User: The target is the tail assembly chaperone.

Target sequence: MTTTPRKRVPATAPKPQDHKAKKSAEARQAEADGFVTIEQCGVTLQIPVGGKVPLKAYMAFKNGDEIAGTELLLGPEQWASFLEKDPTVDDFAAIGEKLEELVGN

Starting binder: SKAAEYGSTVRALVVAILTFKDDPDKFKEIRDEIAQMIVTNEAAVEAEEGKDPVEVAQLENLVDFFERLLGGVKNQIAEVEERMRQ

Folding the sequences together gives this model.
């Protein structure tokens, strides 16, 4: 009987966790520094985490103001650098998607 | 629409998780909020069933996302508490 697992399962994991290993190293550095790093539109963005998250940014996200919350998370220098790339609305949404990846994995 | 309302809530939860990742008591509050959202979204799936299959699929995707997030939050709570007992 062959129950060969087909596509469902082979977590075969012998080593397919390359991005996890990379993220693990970055996650440990971010915990030590209070920041995580993402890239978007060719710009490297340092996102504060833990107690480094600005209170106003947290409140803006809680009130549904994602644009103001993101600007406050990045600070004026990084926000200006991102805007200089003429990002689209989709490019901005990708920042949020990358934050979801940091917590959803 | 209901899916659009929940999009804003998803982002707020993501930021809350990032903000309080080292605080297990706060993570328990987040855990309970996610669990409530699963209950609410499952009710929304049932209410939309048989009407708009695209909306049902979007709501089911949200339930799947919240369930995965809940599992990750539970694992983090257990991991931090285990370290505190060592």

All structures and binding outcomes here are computed predictions, not measurements.

What do the binder mutations R11L, K21P, A43R and E60D do in the first round?

Reply: Together they are predicted to destabilize the complex, so the starting binder remains the working design. Its R11, on helix 1, forms salt bridges with target E66 and E100, rests against F61 and hydrogen-bonds to the G96 backbone. Binder K21 lies against target V49, while A43 and E60 make no lasting contact. Leucine cannot keep the polar bonds and proline restricts the loop, but the variant cannot be placed reliably, and no single mutation can be blamed.

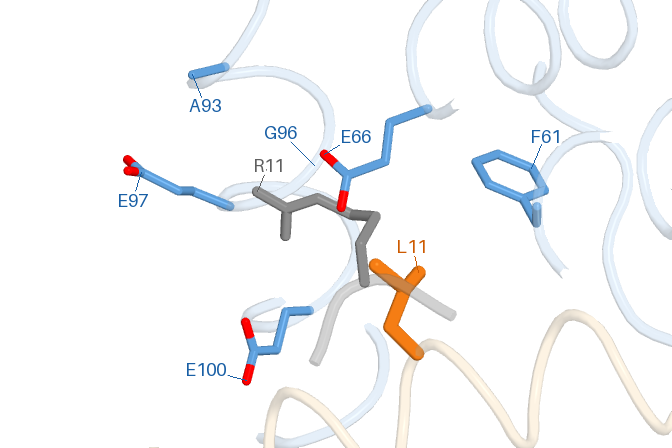
R11L is shown with the old side chain in gray, the new one in orange and target residues, including F61, E66 and E100, in blue. The close-ups each come from a single predicted structure, whose polar contacts are dashed; a bond that most other predictions lack is treated as absent in the text.

User: What about R11E with A12I?

Reply: This pair is also predicted to destabilize the complex, leaving no dependable binding geometry. Glutamate may be repelled by target E66 and E100, and isoleucine adds bulk where binder A12 only grazes target F61 and K62. Either could contribute.

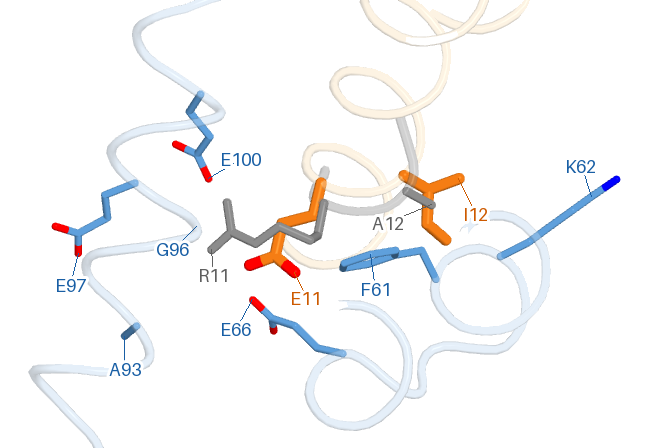
R11E and A12I are overlaid on the earlier pose, near target F61, K62, E66 and E100.

User: How do A12D and K21Y fare?

Reply: The prediction is a destabilized complex. Aspartate puts a charge beside the ring of target F61, albeit with K62 nearby, and tyrosine replaces the flexible lysine that lies against target V49. The variant's placement is uncertain, so its new contacts are unknown.

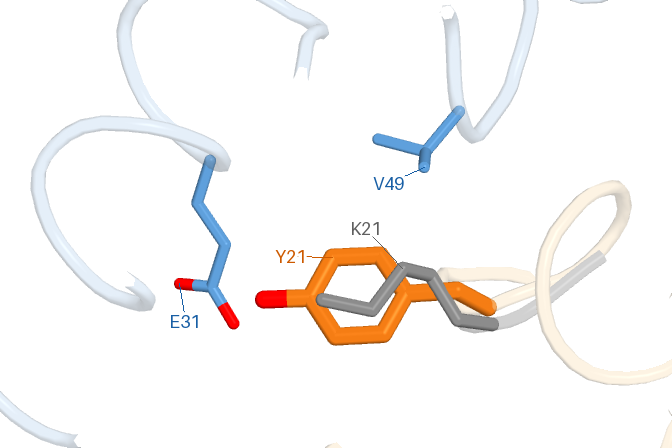
K21Y is overlaid on the earlier pose, beside target E31 and V49.

User: And A12Q alone?

Reply: By itself it is predicted to destabilize the complex. Alanine's light contact with target F61 and K62 gives way to a model with no clear docking position. A plausible inference is that helix 1 comes too close to the target here to fit a longer side chain.

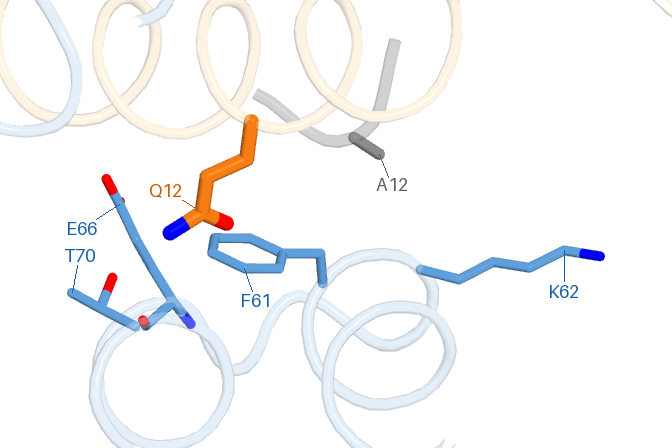
A12Q is superimposed on the earlier pose, with target F61, K62, E66 and T70.

User: What happens with A16Y?

Reply: It is predicted to destabilize the complex as well. Binder A16, one helical turn from A12, just brushes target Y58. Two tyrosines can stack in principle, but no trustworthy arrangement emerges, which suggests that the new ring lacks room.

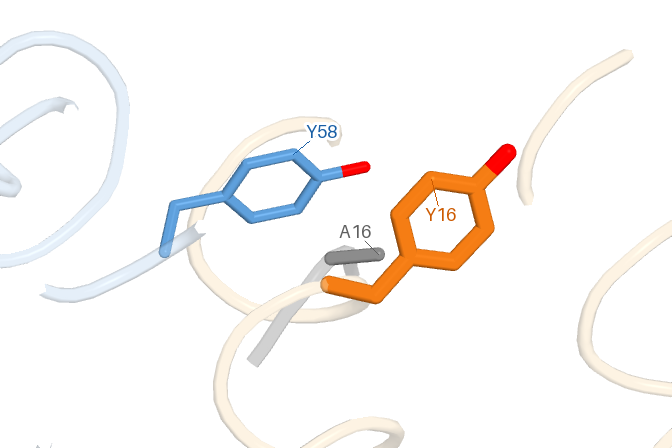
A16Y appears beside target Y58.

User: The next round combines G7S, V10L, R11L and E60F. What is the result?

Reply: This set is predicted to stabilize the complex and becomes the working design. The binder shifts, and its L10 rests against target E100, which valine hardly reaches. Binder L11 gives up arginine's polar bonds but still lies against target F61, E66 and G96. Binder S7 gains a faint contact with target E66, and position 60 stays off the interface.

Leucine suits an aromatic ring and the carbon stems of glutamates, so nonpolar contact may compensate, though no mutation is isolated. The R11 salt bridges appear dispensable in this setting, so the first round's loss may involve its other mutations.

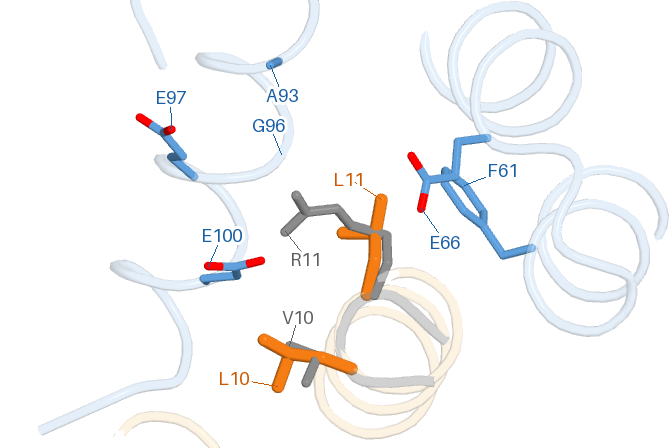
R11L and V10L are shown with target F61, E66, G96 and E100.

User: What does T19Y do on that background?

Reply: It is predicted to destabilize the complex severely. In the working design, binder T19 nestles against target V53 and Y58, whereas the tyrosine variant has no well-defined position. Compact threonine probably fits a space that cannot take a large ring.

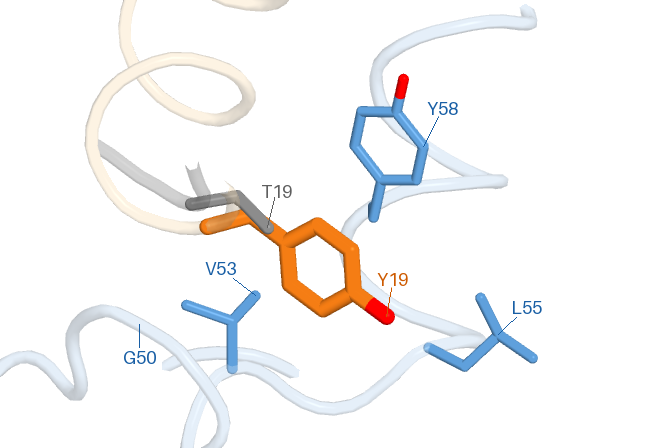
T19Y is shown among target G50, V53, L55 and Y58.

User: How about A12K?

Reply: A strongly destabilized complex is predicted, with no reliable model of the lysine near target F61 and K62. Variants carrying isoleucine, aspartate, glutamine or lysine at binder position 12 all lose ground. Only the latter two are isolated, but size explains the pattern better than charge does.

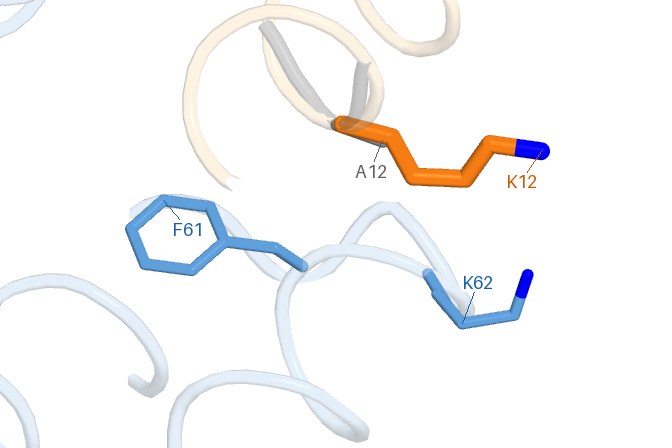
A12K is laid over the earlier pose, next to target F61 and K62.

User: What comes of F65R?

Reply: This mutation is predicted to stabilize the complex greatly, and it is carried forward. On binder helix 3, F65 only skims target E100, while arginine lies along it and forms a salt bridge. Binder A12 also settles against target F61. The likely benefit is that E100 regains a positive partner, which it loses with R11L, now supplied from another helix.

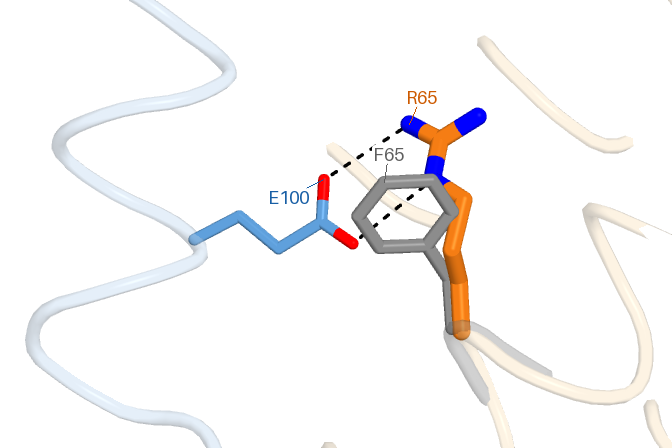
F65R is shown with target E100, the old binder overlaid on the new pose.

User: And L10Y together with F20H?

Reply: They are predicted to destabilize the complex and are not kept. Binder Y10 retains leucine's contact with target E100 and adds hydrogen bonds to E100 and N105. Binder H20 trades phenylalanine's nonpolar contact with target Y58 for a hydrogen bond. As the binder moves, its A16 meets target Y58 and its Q76 bonds to the target V103 backbone.

However, binder L18 and K21 leave target V49, and binder R68 loses its backbone hydrogen bond with target N105. The new polar bonds, which must compete with water, may not repay those losses.

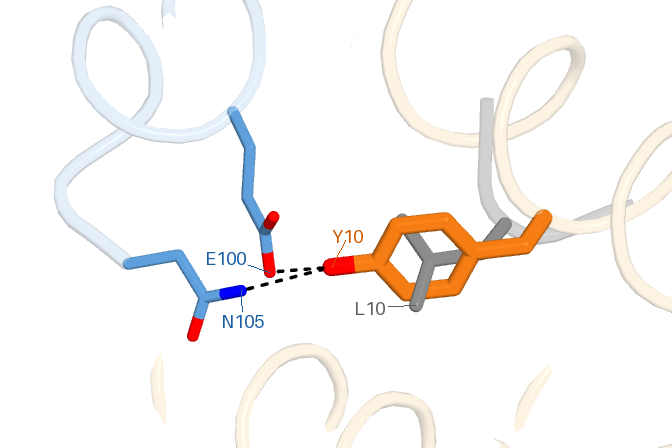
L10Y appears with target E100 and N105.

User: What is the effect of V73K?

Reply: The complex is predicted to be sharply destabilized. Binder V73, on helix 3, only lightly meets target V103, and lysine makes no persistent contact. The losses spread, as binder L69 leaves target V103 and the backbone bond between binder R68 and target N105 disappears. A charge in this nonpolar neighborhood may unseat the helix.

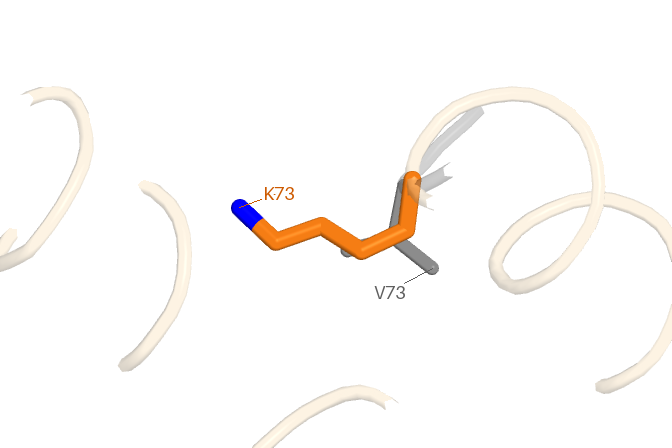
V73K is shown with no target residue close enough to draw.

User: Where do F27L and R83Y lead?

Reply: They are predicted to stabilize the complex, and both join the working design. Neither position 27 on binder helix 2 nor position 83 on helix 3 holds a target contact before or after. The binder's placement shifts, but the contacts do not explain the gain or say which mutation matters.

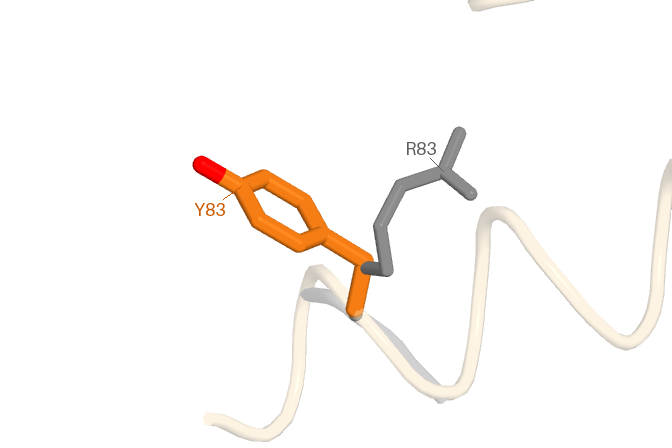
R83Y is shown with the old binder overlaid on the new pose and no target residue near enough to draw.

User: What about L11H and V15R?

Reply: That combination is predicted to destabilize the complex. Binder L11 lies against target F61, E66 and G96, but histidine keeps only E66 in the shifted model. Binder R15 preserves valine's contact with target F61 and adds a salt bridge to E66. That bridge may not offset the lost leucine contacts, although the two mutations cannot be separated.

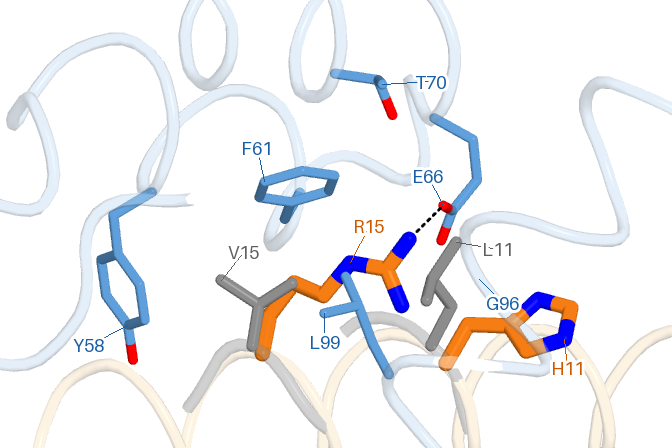
V15R and L11H are shown near target Y58, F61, E66 and G96.

User: How does P53M compare?

Reply: Predicted stability is essentially unchanged, so the working design keeps P53. The binder moves, but neither proline nor methionine at this helix 3 position engages the target consistently.

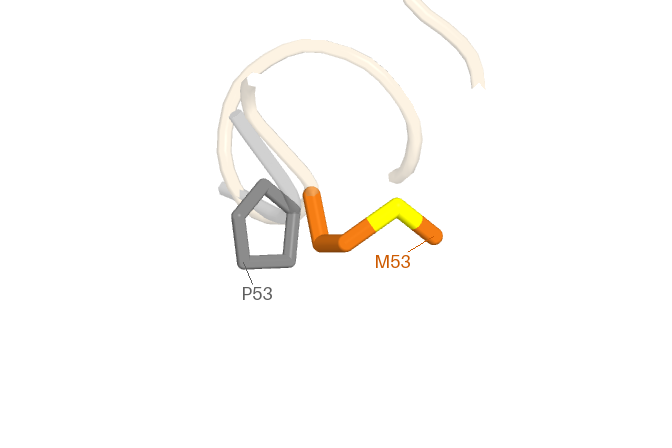
P53M is shown with the old binder superimposed on the new pose and no target residue within drawing range.

User: What do V14Y and N75Q do?

Reply: The pair is predicted to destabilize the complex. Like valine, binder Y14 sits against target L99, E100 and V103, and it adds a hydrogen bond to E100. Yet the binder shifts, separating its L10 from target E100 and its L11 from target G96. Binder position 75 merely swaps glancing contacts with target Q17 and N105 for one with H19. The bulky ring may displace its helix 1 neighbors, though it is not tested alone.

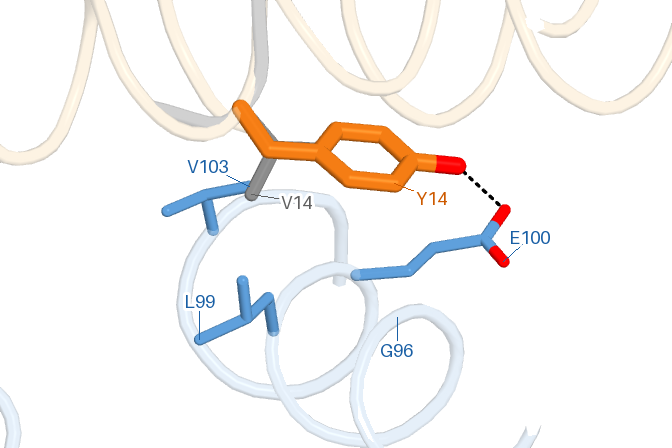
V14Y is shown with target G96, L99, E100 and V103.

User: And R68H with N75H?

Reply: These leave the complex about as stable in the prediction and are not adopted. Binder H68 keeps the backbone-to-backbone hydrogen bond with target N105, adds a bond to that backbone and leans on G104 and N105. Binder H75 rests against target K20 instead of grazing Q17 and N105. The contacts do not explain why these additions bring no gain.

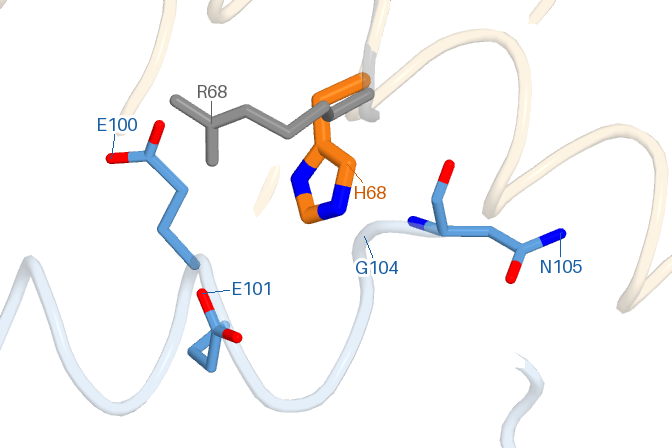
R68H appears with target E100, E101, G104 and N105.

User: Which design is best overall?

Reply: It is the working design carrying G7S, V10L, R11L, F27L, E60F, F65R and R83Y. It is predicted to form a far more stable complex than the starting binder, and its interface is modelled with confidence.

Final sequence: SKAAEYSSTLLALVVAILTFKDDPDKLKEIRDEIAQMIVTNEAAVEAEEGKDPVEVAQLFNLVDRFERLLGGVKNQIAEVEEYMRQ

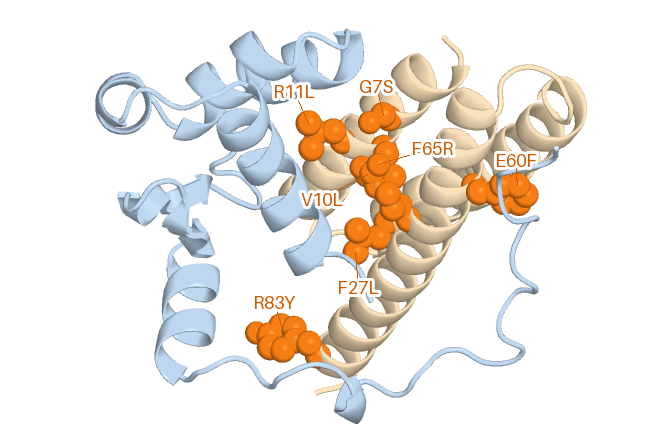
The whole final complex shows the target in pale blue and the binder in pale orange, with side chains that differ from the start as orange spheres.

User: What does this target want from a binder?

Reply: The predictions favor a largely nonpolar face on helix 1. Binder L11 and V15 cover target F61, binder L10 meets target E100, and binder V14, I17 and L18 cover the target patch around L99 and V103. Binder L18 also touches target V49 and makes a backbone hydrogen bond with G50, with binder K21 alongside. Compact T19 and aromatic F20 on the binder meet target Y58.

On helix 3, they favor arginine at 65 to pair with target E100, the clearest single gain. They also favor valine over lysine at 73, and a backbone at 68 placed to bond with target N105.

They disfavor enlarging binder A12, putting tyrosine at 16 or 19 and, less certainly, at 10 or 14. Extra hydrogen bonds or salt bridges are best avoided when they come at the cost of the existing close fit.